Reading a nanobody's interface with PatD

The surface this nanobody covers on PatD, a heterocyst frequency control protein from Spirulina subsalsa, is made of helices and a short loop. It mixes hydrophobic and aromatic side chains with histidines, glutamines and positively charged arginines. Every structure and verdict here reflects a computer's prediction, not a laboratory measurement.

The PatD target sequence: MSSSPYRDGSEQFLKALITLKESIELTDPDFKQVHLHYHQLQTIVQENLSLEKLEAENLAIAPRQQSLLTEIHRTLRLLQTDVLFLQASRQKATFSQRLVLCRQRIDQLQQFCQQFLNSSP

The starting nanobody sequence: QVQLVESGGGSVQAGGSLRLSCAASGSISSIDGMAWFRQAPGKGREGVAVIIGEAIYSDAVKGRFTISQDNAKNTLYLQMNSLKPEDTAMYYCAALEAIYYGGSTTGVLTIAYWGQGTQVTVSS

Residues are numbered sequentially along each chain, not by an antibody convention. The nanobody meets PatD through its framework and its CDR2 and CDR3 loops. Each candidate is made from the current lead, the best design up to that point, and compared with it.

1. What happens when I52S puts a small polar residue in CDR2? The candidate ranks better and becomes the current lead. The binder's Ile52 only grazes PatD's Gln80 and Thr81, and Ser52 makes no consistent contact with the target. No new interaction at this position explains the gain, though shedding a hydrophobic side chain that does little packing may suit these polar neighbours.

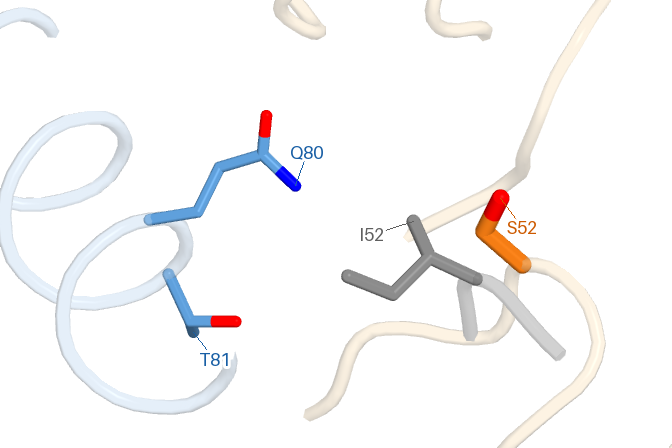
I52S beside PatD's Gln80 and Thr81, with the old side chain in gray, the new one in orange and target residues in blue. Only one of the repeated predictions is pictured each time, with dashes for its possible hydrogen bonds; some don't hold up in repeat predictions, and the text doesn't count them.

2. How does G107L, which gives a CDR3 glycine a hydrophobic side chain, affect the design? It is predicted to be tolerated, ranking about level with the current lead, and is not carried forward. Gly107 brushes the target's Gln42 and Gln80, while Leu107 forms a backbone hydrogen bond to Gln42. Elsewhere, the binder's Ile99 gains packing against PatD's His35, and Thr110 hydrogen-bonds to that histidine. The binder's Tyr101 loses its own packing there but gains a hydrogen bond to the backbone of the target's Leu36. The rearrangement brings no clear net benefit.

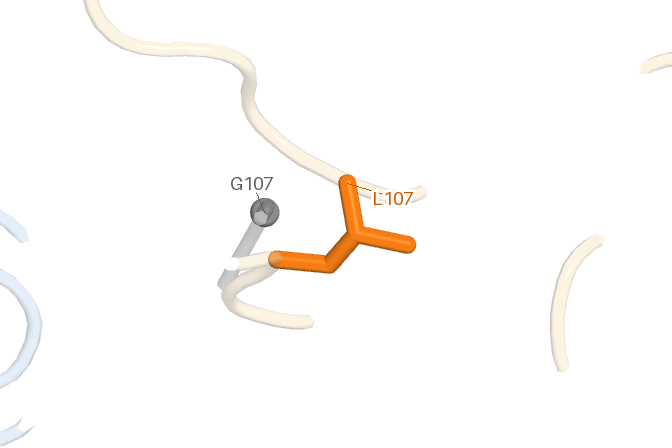
G107L in close-up, with no target residue near enough to be drawn.

3. What comes of L109I, which exchanges a CDR3 leucine for its isomer? The substitution is expected to hurt, so Leu109 stays. Like leucine, Ile109 lies against PatD's Gln80 and hydrogen-bonds to it through the backbone. It also reaches the target's Leu84, and the binder's Thr110 gains packing with His35. These added contacts do not explain the poorer rank. Isoleucine branches closer to the backbone, which may suit this loop's shape less well.

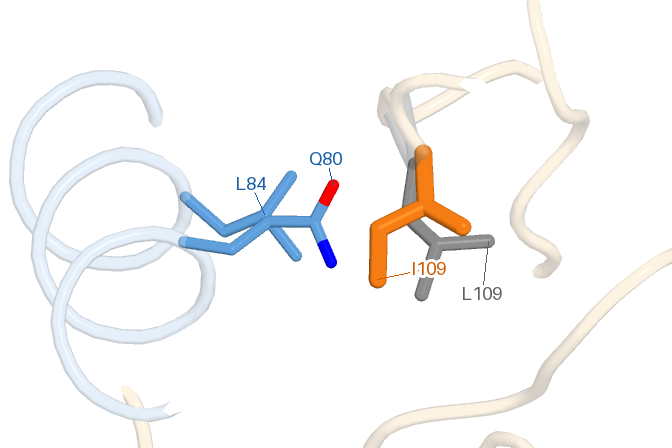
L109I with the target's Gln80 and Leu84.

4. How does the design respond to G107E, an acidic residue in CDR3? This is predicted to be severely damaging, and the candidate is dropped. Gly107 makes light contact with PatD's Gln42 and Gln80, but with glutamate the nanobody cannot be placed reliably on the target. Since leucine is tolerated here, size alone is an unlikely cause. The cost of bringing a charge into the interface without a good partner is a more plausible one.

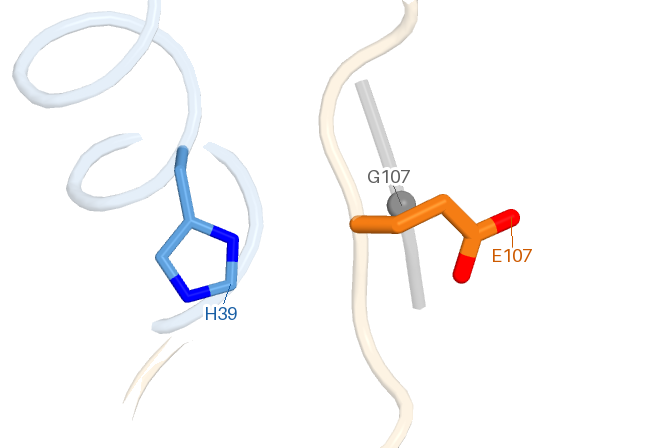
G107E with the target's His39.

5. What follows when Y101F and L109F together place phenylalanines in CDR3? The pair ranks far worse, and neither is kept. Phe101 retains the tyrosine's packing against PatD's His35, Leu36 and His39, and Phe109 retains the leucine's packing and backbone hydrogen bond with Gln80. The binder even adds contacts: Ile99 with His35, Thr106 with His39, and a hydrogen bond from the Gly107 backbone to Gln80. None of this accounts for the drop. The missing hydroxyl at 101 or the extra bulk at 109 could matter, but this candidate cannot separate them.

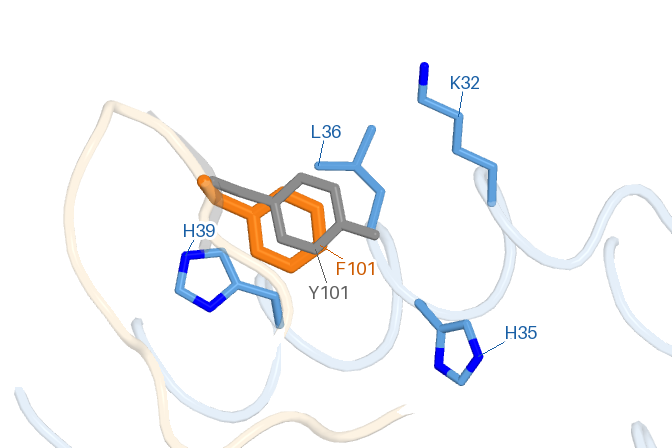
Y101F with the target's Lys32, His35, Leu36 and His39.

6. Where does combining E54G in CDR2 with I99Y in CDR3 leave the design? It ranks far below the current lead, and both substitutions are discarded. Beforehand, the binder's Glu54 forms a salt bridge with PatD's Arg77, and Ile99 just reaches His35. Afterwards, no dependable arrangement of the complex emerges. Glycine cannot form the salt bridge, and tyrosine may crowd the loop, so either or both could be responsible.

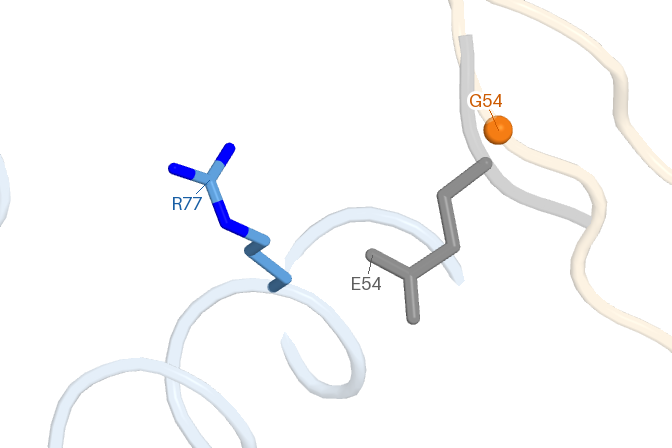
E54G with the target's Arg77.

7. What is the effect of L109Y, an aromatic substitution in CDR3? It is expected to hurt badly, and the current lead stands. Leu109 rests against PatD's Gln80 and bonds to it through the backbone, whereas the tyrosine version leaves the nanobody's position uncertain. A larger, rigid ring may fit poorly here, though with no trustworthy structure that remains an inference.

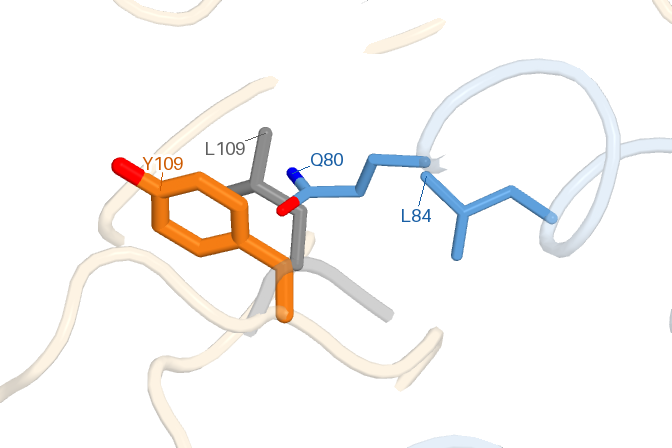
L109Y with the target's Gln80 and Leu84.

8. And what about L109P at the same position? Proline ranks far worse than leucine and is set aside. Leucine's packing and backbone hydrogen bond with the target's Gln80 give way to a complex that cannot be modelled with confidence. Proline restricts the backbone and lacks an amide hydrogen, so it may distort this stretch of CDR3. Together with isoleucine and tyrosine, it suggests that the site depends on leucine's particular shape.

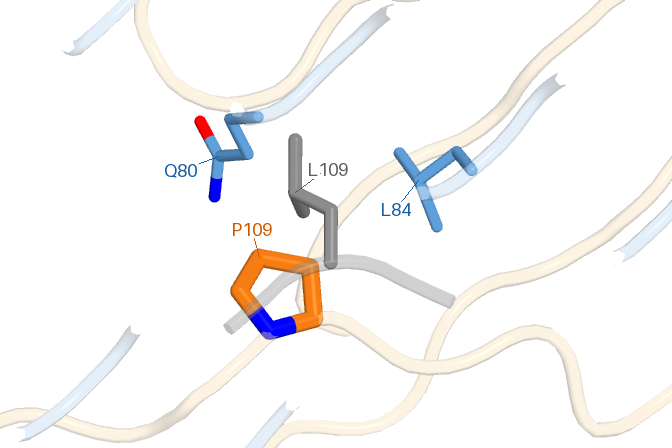
L109P with the target's Gln80 and Leu84.

9. How does Y101T fare, keeping a hydroxyl in CDR3 on a smaller side chain? The substitution is predicted to be highly damaging, so Tyr101 remains. The binder's tyrosine lies across PatD's His35, Leu36 and His39, and with threonine there is no convincing placement on the target. Threonine is probably too short to cover that patch, and its hydroxyl sits far from where tyrosine's does.

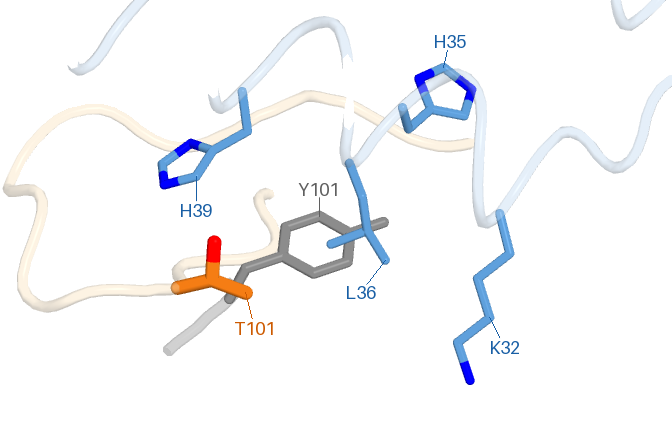
Y101T with the target's Lys32, His35, Leu36 and His39.

10. What does Y101N do by putting an amide there? This candidate ranks much worse and is not retained. In place of tyrosine's packing on the target's His35, Leu36 and His39, the prediction offers no settled interface. Asparagine can form hydrogen bonds but lacks a broad ring to lay against histidine and leucine. The ring therefore seems important, although the phenylalanine pair leaves open whether a ring alone is enough.

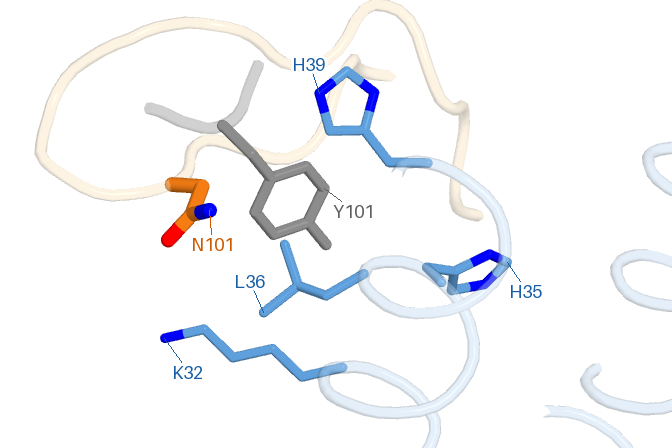
Y101N with the target's Lys32, His35, Leu36 and His39.

11. What results from S58D, which adds a negative charge to CDR2? It is predicted to be advantageous and joins I52S in the current lead. Ser58 has no lasting contact with PatD, while Asp58 forms a salt bridge with the target's Arg98. The binder's framework residue Glu46 loses its own salt bridge to that arginine. Arg98 thus changes partners, and the better rank suggests that an acid at 58 is more favorably placed to meet it.

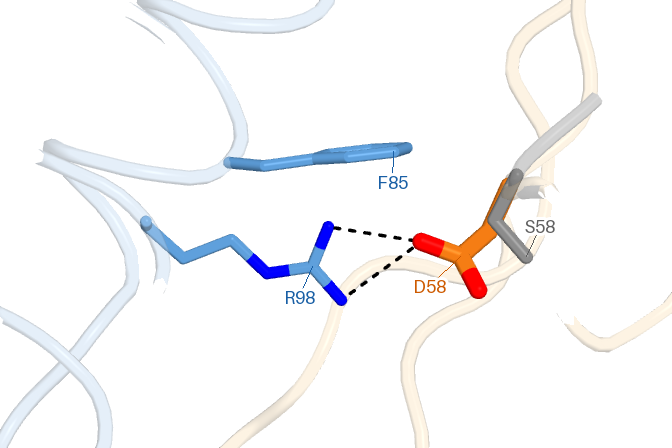
S58D with the target's Phe85 and Arg98.

12. How does V108S, a change from hydrophobic to polar in CDR3, compare? It is expected to hurt greatly, and Val108 is kept. The binder's valine nestles against PatD's His35, Tyr38 and His39, but the serine version yields no reliable model of the complex. Those rings offer faces that suit a compact nonpolar group, and serine is probably too small and polar to fill the space.

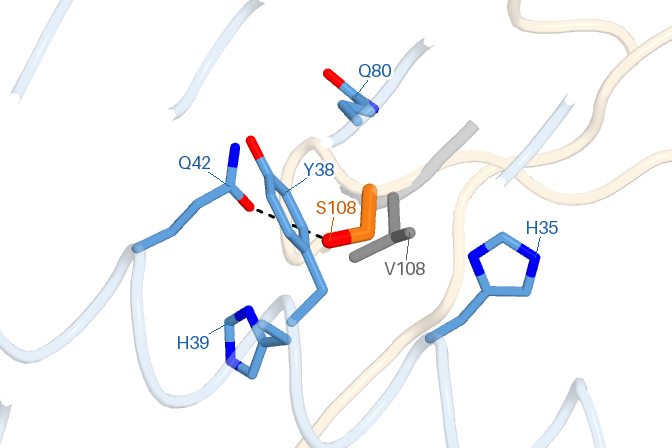
V108S with the target's His35, Tyr38, His39, Gln42 and Gln80.

13. What happens when D32N in CDR1 is paired with A112G in CDR3? Together they are expected to help, and both enter the current lead. Neither position makes sustained contact with PatD before or after. Elsewhere, the binder's Ile99 gains packing with the target's His35 and Tyr101 gains a hydrogen bond to the Leu36 backbone, while Ser104 loses its hydrogen bond to His39. Removing a charge or loosening the backbone may let CDR3 settle differently, but neither substitution can be credited alone. The same new contacts appear with G107L without a gain in rank, so they may not be the whole explanation.

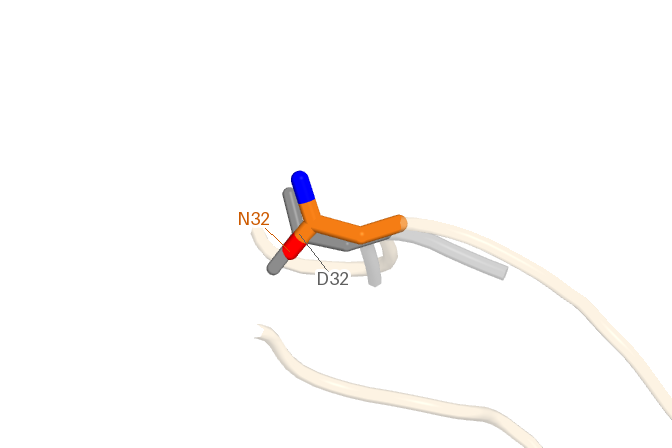
D32N in close-up, with no target residue near enough to be drawn.

14. What does D58L do by making this CDR2 position hydrophobic? The candidate ranks worse, so Asp58 stays. Aspartate's salt bridge with PatD's Arg98 gives way to a glancing contact from leucine. The hydrogen bond from the binder's Gly47 backbone to Arg98 also disappears, as does that from Tyr101 to the target's Leu36 backbone. Leucine cannot balance the arginine's charge, which fits the idea that charge underlies aspartate's advantage over serine.

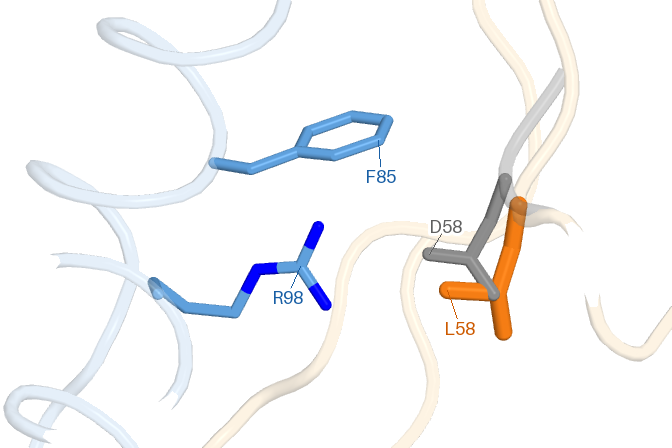
D58L with the target's Phe85 and Arg98.

15. How does an aromatic residue fare there, in D58Y? It is predicted to be very damaging and is not adopted. Where Asp58 pairs with the target's Arg98, tyrosine leaves the whole arrangement in doubt. Like leucine it lacks the negative charge, and its greater bulk may explain the steeper fall.

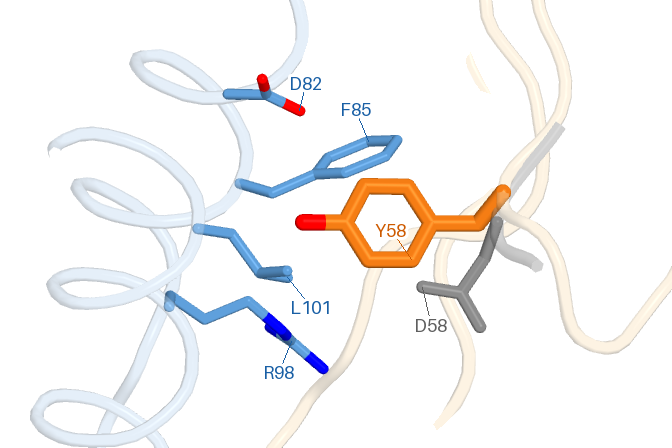
D58Y with the target's Asp82, Phe85, Arg98 and Leu101.

The best design overall is candidate 13, carrying D32N, I52S, S58D and A112G. It ranks far better than the starting nanobody, and its interface is predicted with confidence.

The final nanobody sequence: QVQLVESGGGSVQAGGSLRLSCAASGSISSINGMAWFRQAPGKGREGVAVISGEAIYDDAVKGRFTISQDNAKNTLYLQMNSLKPEDTAMYYCAALEAIYYGGSTTGVLTIGYWGQGTQVTVSS

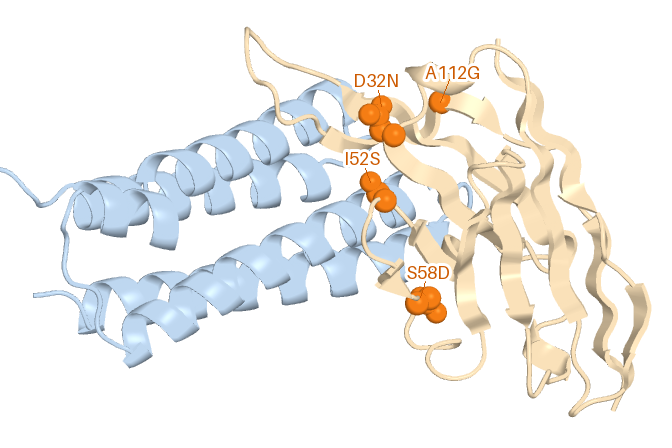
The whole final complex, with PatD in pale blue, the nanobody in pale orange and the side chains that differ from the start as orange spheres.

For this face of PatD, the predictions favor close-fitting CDR3 side chains: tyrosine at binder position 101 across the target's His35, Leu36 and His39, valine at 108 against His35, Tyr38 and His39, and leucine at 109 beside Gln80. In CDR2 they favor aspartate at 58 opposite Arg98, and serine over isoleucine at 52. Asparagine at 32 and glycine at 112 are favored as a pair. The binder's Glu54 pairs with Arg77, though its contribution is never isolated. Its Phe37, Val50, Ile56, Leu96, Ile111 and Trp114 cover the target's Leu78, Thr81, Leu84, Phe85 and Ala88 in the final model, but none is varied.

The predictions argue against small polar residues at binder positions 101 and 108, glutamate at 107, isoleucine, tyrosine or proline at 109, and leucine or tyrosine at 58. They favor suitable shape and well-placed charge, and extra contacts alone do not ensure a better rank.